# Design review: a minibinder against a DUF4375 domain-containing protein

The target is a DUF4375 domain-containing protein from Pseudomonadota, possibly just one domain of it.

Target sequence: MGHTIKEPFAHINALVANEGFAFQAWDDRYCKGVWAALGPYENAVDVVRDLSSAGDLDMMPAMDYVLGADWMPIVTGKTLTEAMATLEARLACLPDDQLHRGSDWAAAVQKALENLRQTYDECSDYGDLEGKLSPLPKTFDGFLARSHIEVREGG

Starting binder: MTAKEIIKEILEVLEEKDPENYENYKEALEKLSKKLSNDNNEKIKIALKRALKSLEEGQSPKDAAAGVVILALGFGKISEDEAEELIEIVER

In silico complex, binder last:
Amino acid sequence: MGHTIKEPFAHINALVANEGFAFQAWDDRYCKGVWAALGPYENAVDVVRDLSSAGDLDMMPAMDYVLGADWMPIVTGKTLTEAMATLEARLACLPDDQLHRGSDWAAAVQKALENLRQTYDECSDYGDLEGKLSPLPKTFDGFLARSHIEVREGG
Amino acid sequence: MTAKEIIKEILEVLEEKDPENYENYKEALEKLSKKLSNDNNEKIKIALKRALKSLEEGQSPKDAAAGVVILALGFGKISEDEAEELIEIVER
Repeated sequence: MGHTIKEPFAHINALVANEGFAFQAWDDRYCKGVWAALGPYENAVDVVRDLSSAGDLDMMPAMDYVLGADWMPIVTGKTLTEAMATLEARLACLPDDQLHRGSDWAAAVQKALENLRQTYDECSDYGDLEGKLSPLPKTFDGFLARSHIEVREGG
Repeated sequence: MTAKEIIKEILEVLEEKDPENYENYKEALEKLSKKLSNDNNEKIKIALKRALKSLEEGQSPKDAAAGVVILALGFGKISEDEAEELIEIVER
């Protein structure tokens, strides 16, 4: 008998099955539980997996960056089930029109993780990352407001 | 609307769409509703309203009921053991 719980993770399933999002879950190298991460493309999720186990002074700032916003589809939990439930709850709070590949939300997730990867690769000393990253807005509404201001200022 | 009131609306739609299993849904979701009765979290209310809309738009009743339990787990309102017990009731 395999898994007996049917599709209660509807948003995760829709993003993976219908929108082609990459999904990975893994045990944290430092025993902080289980990671669950979605991204529009596999390379975005790979950033989280790689940096969560880097073991250097920039590892914790990188994890704080990705975990610090309630609209990022990257979470931890004590077990896989708790991590997936936390991720599902987070997705369920996003506007209905954002849970697809072409959305502003999907683009924001991809760009944040690509920016994290690029900034991390540019660090020359352990501990540089925290000083080089601007924190993500904590909410999606905050992200939209910041993006609007930056475009208006010619950026 | 409170989380308790939104769950009551979900139960009304579950009764309409799947009366054969309604007593199971009622048992599970009323237990859950008690755990949410003092919750001020606006996010759980948003998620529950979205769950209600998905059910109204054709999500299967069992998946909708189990999904509400998963949301409560995801917001930290019940334990994984409690979620497992409630999902077993939903799927009886």

All structures and effects on binding described here come from a prediction model, and none from a laboratory measurement.

## 1. Asp63→Ile and Phe75→Glu

This mutant combines Asp63→Ile and Phe75→Glu in binder helix 4, and the calculation strongly disfavors it against the starting design, which remains the incumbent. Originally Asp63 rests against target Glu7, and Phe75 covers target Ala89 and Cys93. The mutant cannot be placed reliably on the target. A charge on that nonpolar patch is a plausible cause, but the two edits are not separated.

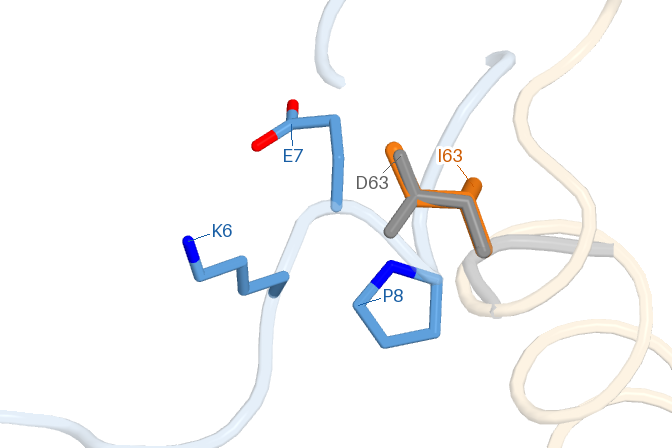
Asp63→Ile near target Lys6, Glu7 and Pro8, overlaid on the earlier pose, with the old side chain gray, the new one orange and target residues blue. Only one of the repeated predictions is pictured each time, with dashes for its possible hydrogen bonds; the discussion ignores those that don't recur across predictions.

## 2. Arg50→Val

Arg50→Val, in helix 3, comes out far behind in the prediction. Arg50 forms a salt bridge with target Asp96, lies against Ala92, and hydrogen-bonds to His11 and the target backbone at Leu91 and Leu94. Valine is short and has no polar tip, which probably explains why no dependable complex emerges.

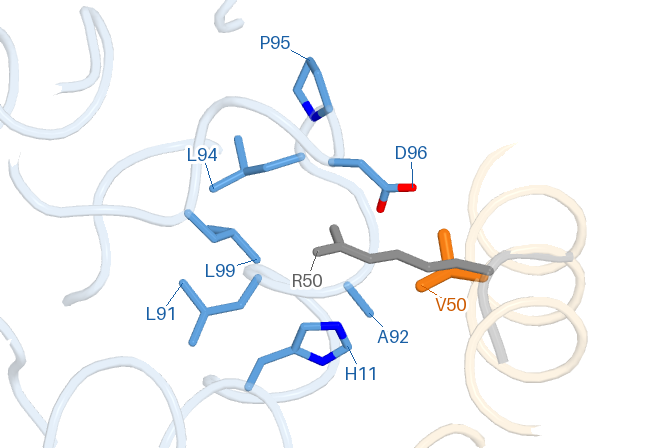
Arg50→Val overlaid on the earlier pose, among target residues including His11, Leu91, Leu94 and Asp96.

## 3. Gly74→Trp

The calculation heavily disfavors Gly74→Trp in helix 4. Gly74 only grazes Ala85, Thr86 and Ala89 on a target helix, and with tryptophan the binder's placement becomes uncertain. Glycine's lack of a side chain may be what lets the two helices approach closely.

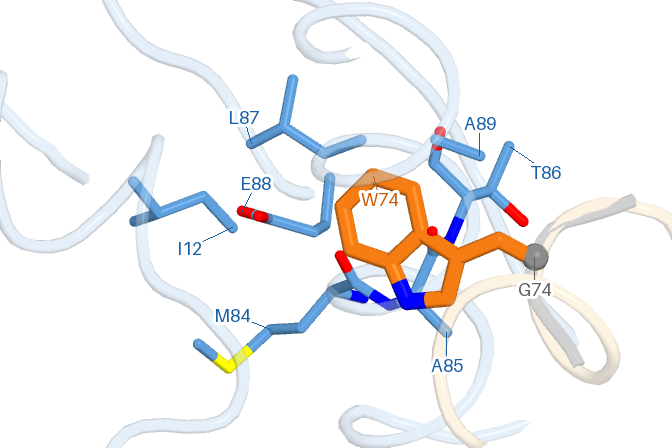
Gly74→Trp overlaid on the earlier pose, with target residues including Ala85, Thr86 and Ala89.

## 4. Gly74→Ala and Glu80→Ser

Pairing Gly74→Ala in helix 4 with Glu80→Ser in helix 5 puts the mutant far behind the incumbent. Glu80 hydrogen-bonds to target Thr79 and touches Thr81 and Glu82, whereas the mutant has no trustworthy docking arrangement. Even a methyl group may crowd position 74, or serine may be too short to replace glutamate.

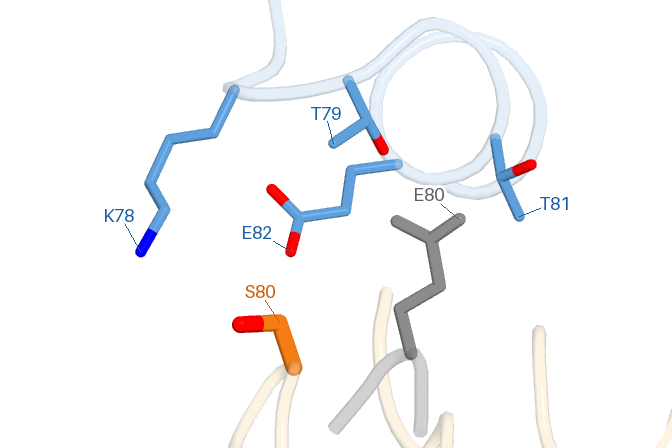
Glu80→Ser beside target Lys78, Thr79, Thr81 and Glu82.

## 5. Lys53→His and Phe75→Val

Lys53→His in helix 3 and Phe75→Val in helix 4 are together strongly disfavored. Histidine loses the lysine's faint contact with target Asp96, while valine leaves target Cys93 and only brushes Ala89. Binder Arg50 also loses its hydrogen bond to target His11, and new contacts at target Ile5 and Lys6 do not compensate. Less nonpolar coverage and less positive charge near Asp96 could both contribute.

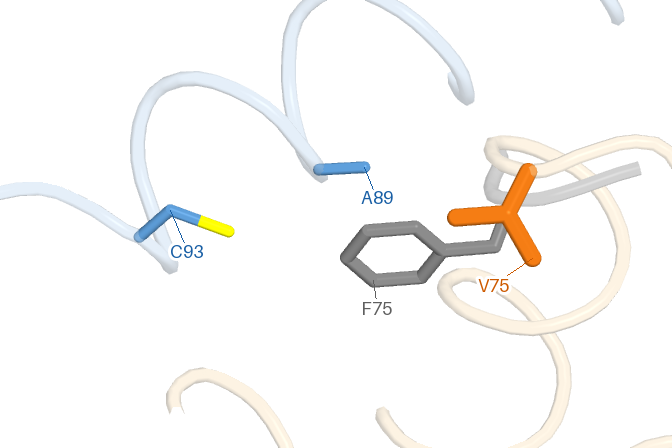
Phe75→Val opposite target Ala89 and Cys93.

## 6. Ala66→Trp

With Ala66→Trp in helix 4, the design falls far behind in the prediction. Tryptophan presses against target Pro8, which alanine scarcely reaches. Elsewhere, binder Arg50 gains a hydrogen bond to the backbone of target Ala92, and binder Glu80 loses touch with target Glu82. These contacts do not explain so large a setback.

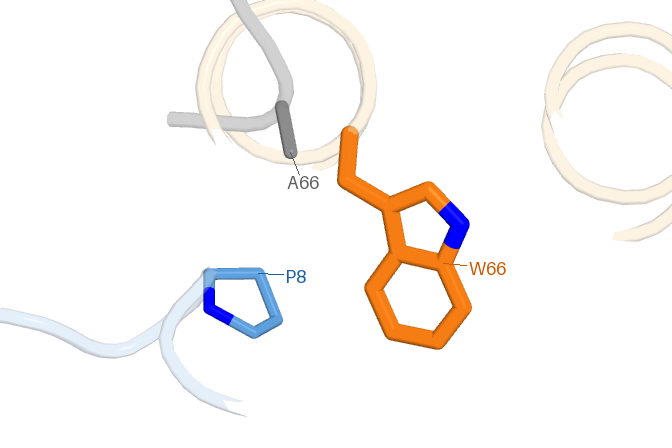
Ala66→Trp next to target Pro8.

## 7. Arg50→Gln

Arg50→Gln in helix 3 is disfavored, though less severely than valine. Glutamine hydrogen-bonds to target His11 and Asp96 and still meets Ala92, but gives up the salt bridge and the bonds to the target backbone. A long, neutral polar side chain seems to do only part of arginine's job.

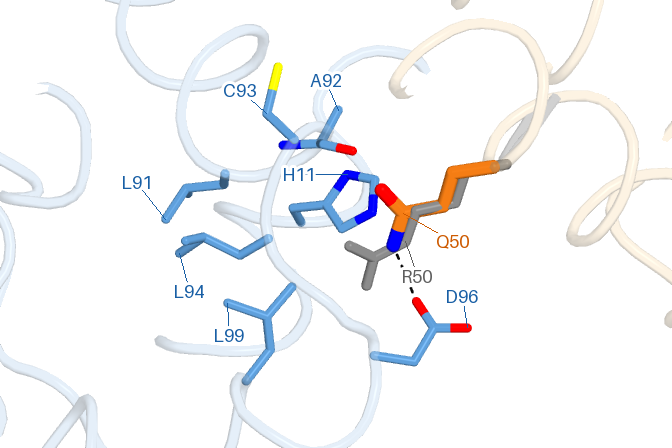
Arg50→Gln among target residues including His11, Ala92 and Asp96.

## 8. Phe75→Ile

Phe75→Ile in helix 4 comes out about level, and the incumbent keeps its phenylalanine. Isoleucine loses target Cys93 and only skims Ala89, while binder Lys62 and Asp63 gain hydrogen bonds to the target backbone at His3 and Lys6, respectively. The aromatic ring thus appears dispensable. Valine makes similarly sparse contact in mutant 5, so that setback may reflect either its smaller size or the accompanying Lys53→His.

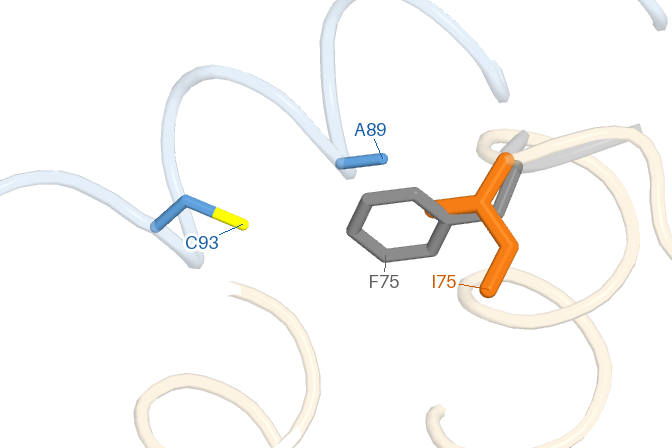
Phe75→Ile opposite target Ala89 and Cys93.

## 9. Arg50→Asn and Leu73→Tyr

The prediction places Arg50→Asn in helix 3, combined with Leu73→Tyr in helix 4, far behind. Asparagine replaces arginine's network with a hydrogen bond to the backbone of target Ala92. Tyrosine keeps leucine's contact with target Ala85 and extends to Thr81 and Glu82, where binder Glu80 loses its packing. Short reach at 50 and displacement of Glu80 are both plausible causes.

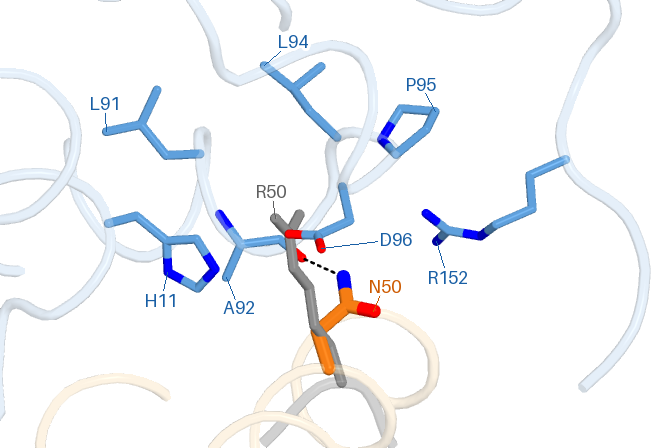
Arg50→Asn with target residues including His11, Ala92 and Asp96.

## 10. Ser54→Asp and Lys62→Ala

The mutant carrying Ser54→Asp in helix 3 and Lys62→Ala in helix 4 is favored by the calculation and becomes the incumbent. Serine has no consistent partner, whereas aspartate hydrogen-bonds to target His11, whose ring can donate a hydrogen bond to a carboxylate. Neither residue at position 62 holds a lasting contact. The new bond is an attractive explanation, but removing the lysine may also matter.

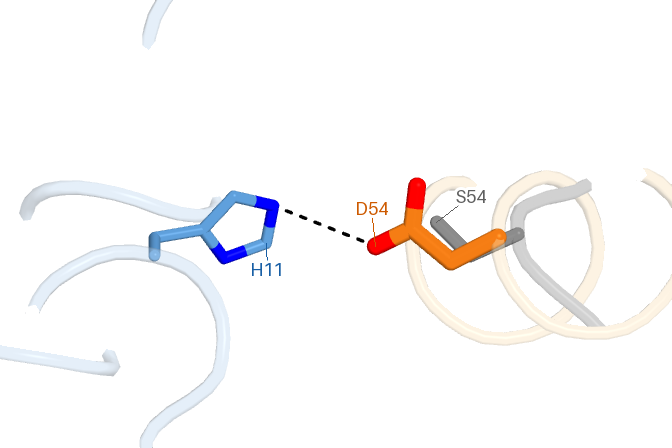
Ser54→Asp beside target His11.

## 11. Arg50→His and Glu80→Gln

Arg50→His in helix 3 with Glu80→Gln in helix 5 comes out far behind the new incumbent. Histidine trades arginine's contacts with target His11, Leu94 and Asp96 for a hydrogen bond to the Ala92 backbone. Glutamine still touches target Thr79 and Thr81 but no longer hydrogen-bonds to Thr81. Both edits thin the polar network, and either could be responsible.

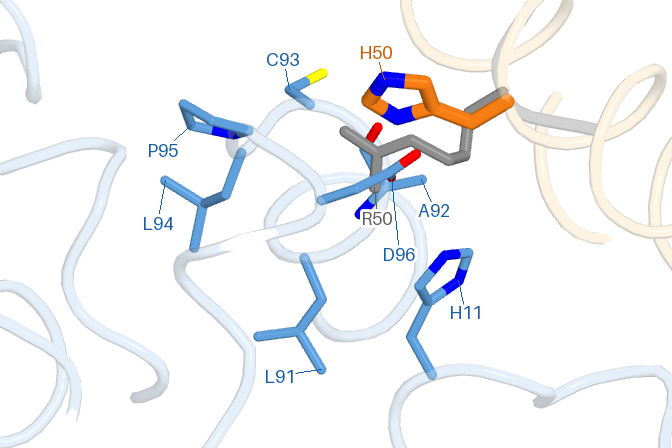
Arg50→His with target residues including His11, Ala92, Leu94 and Asp96.

## 12. Asp54→Phe

Asp54→Phe in helix 3 roughly ties with the incumbent and is not carried forward. The hydrogen bond to target His11 gives way to ring packing against target Ile5, Ala10 and His11. Binder Gln59 also meets Ile5, while binder Leu71 leaves target Ala89. Nonpolar contact seems able to stand in for the polar bond.

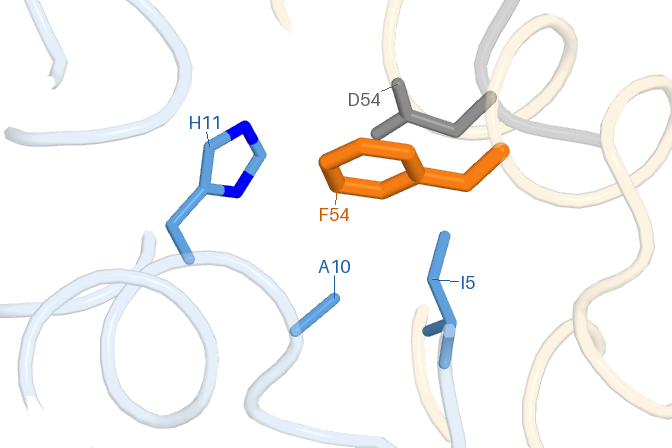
Asp54→Phe beside target Ile5, Ala10 and His11.

## 13. Glu80→His

The calculation disfavors Glu80→His in helix 5. Histidine removes a negative charge close to target Glu82, lies against that residue and keeps the hydrogen bond to target Thr79, but loses the one to Thr81. A carboxylate accepting bonds from both threonines may be worth more than relief from the repulsion.

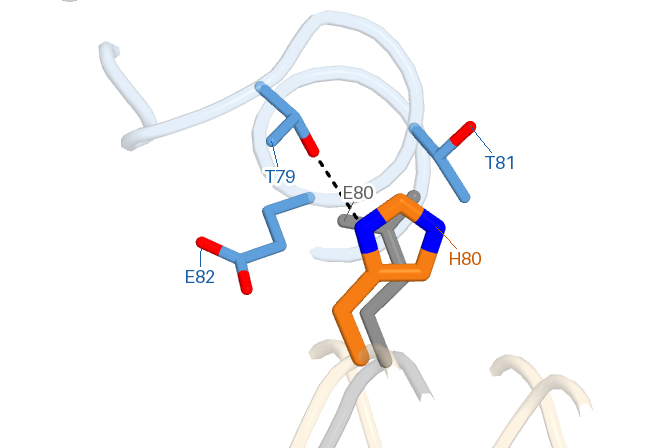
Glu80→His near target Thr79, Thr81 and Glu82.

## 14. Val90→Ile

Val90→Ile in helix 5 comes out ahead and becomes the incumbent. Valine has no persistent contact, while isoleucine rests on target Ile5 and hydrogen-bonds through its own backbone to target His3. Binder Asn21 and Ala62 now meet His3 too, and Ala62 also touches Ile5, although binder Glu80 loses its packing against target Thr79. The extra carbon may help seat the target's N-terminal loop.

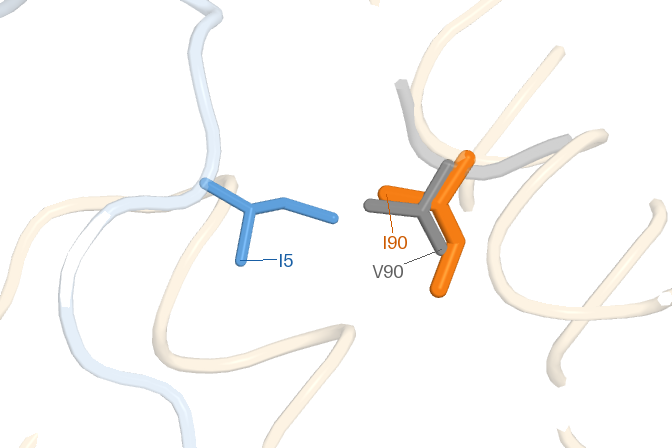
Val90→Ile next to target Ile5.

## 15. Lys43→Pro

Lys43→Pro in helix 3 is strongly disfavored. Lysine forms a salt bridge with target Asp70 and lies along target Cys93, and proline maintains neither contact. Proline can also distort a helix, so the cost may involve the backbone as well.

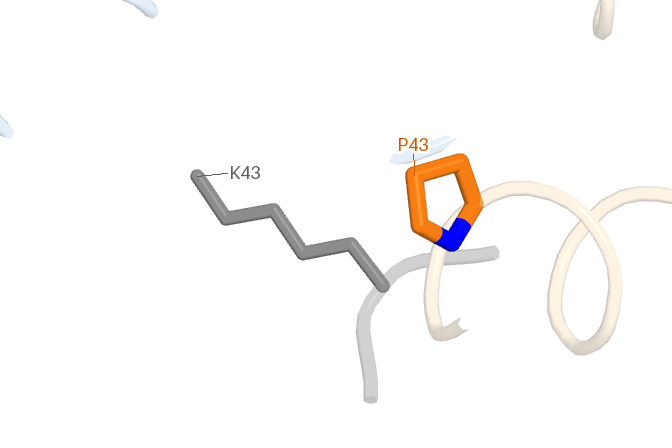
Lys43→Pro, with the old binder overlaid on the new pose and no target residue near enough to draw.

## What the predictions favor

The best design is mutant 14, which carries Ser54→Asp, Lys62→Ala and Val90→Ile. It comes out far ahead of the start, with a confidently predicted interface.

Final binder: MTAKEIIKEILEVLEEKDPENYENYKEALEKLSKKLSNDNNEKIKIALKRALKDLEEGQSPADAAAGVVILALGFGKISEDEAEELIEIIER

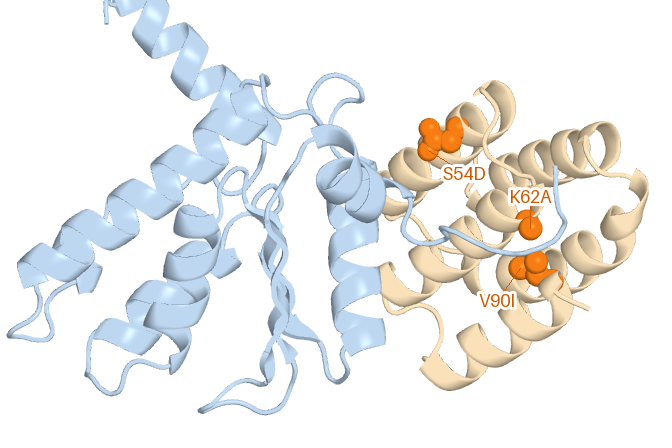
The final complex, with the target pale blue, the binder pale orange and side chains that differ from the start as orange spheres.

On binder helix 3, the predictions favor long, positive side chains: Arg50 toward target His11, Leu94 and Asp96, and Lys43 toward target Asp70. Binder Lys53 also pairs with Asp96, though it is never edited alone. Position 54 accepts aspartate or phenylalanine beside target His11.

Helix 4 presents nonpolar Ile70, Leu71, Leu73 and Phe75 to the target helix from Ala85 to Cys93, and isoleucine serves about as well at 75. On helix 5, the calculation favors Glu80 at target Thr79 and Thr81, and Ile90 at target His3 and Ile5, which the binder's small Ala62 also contacts.

The predictions argue against shortening Arg50, placing tryptophan at 66 or 74, histidine at 80, or proline at 43. Alanine at 74 and a negative charge at 75 are also suspect, though each appears only alongside another edit.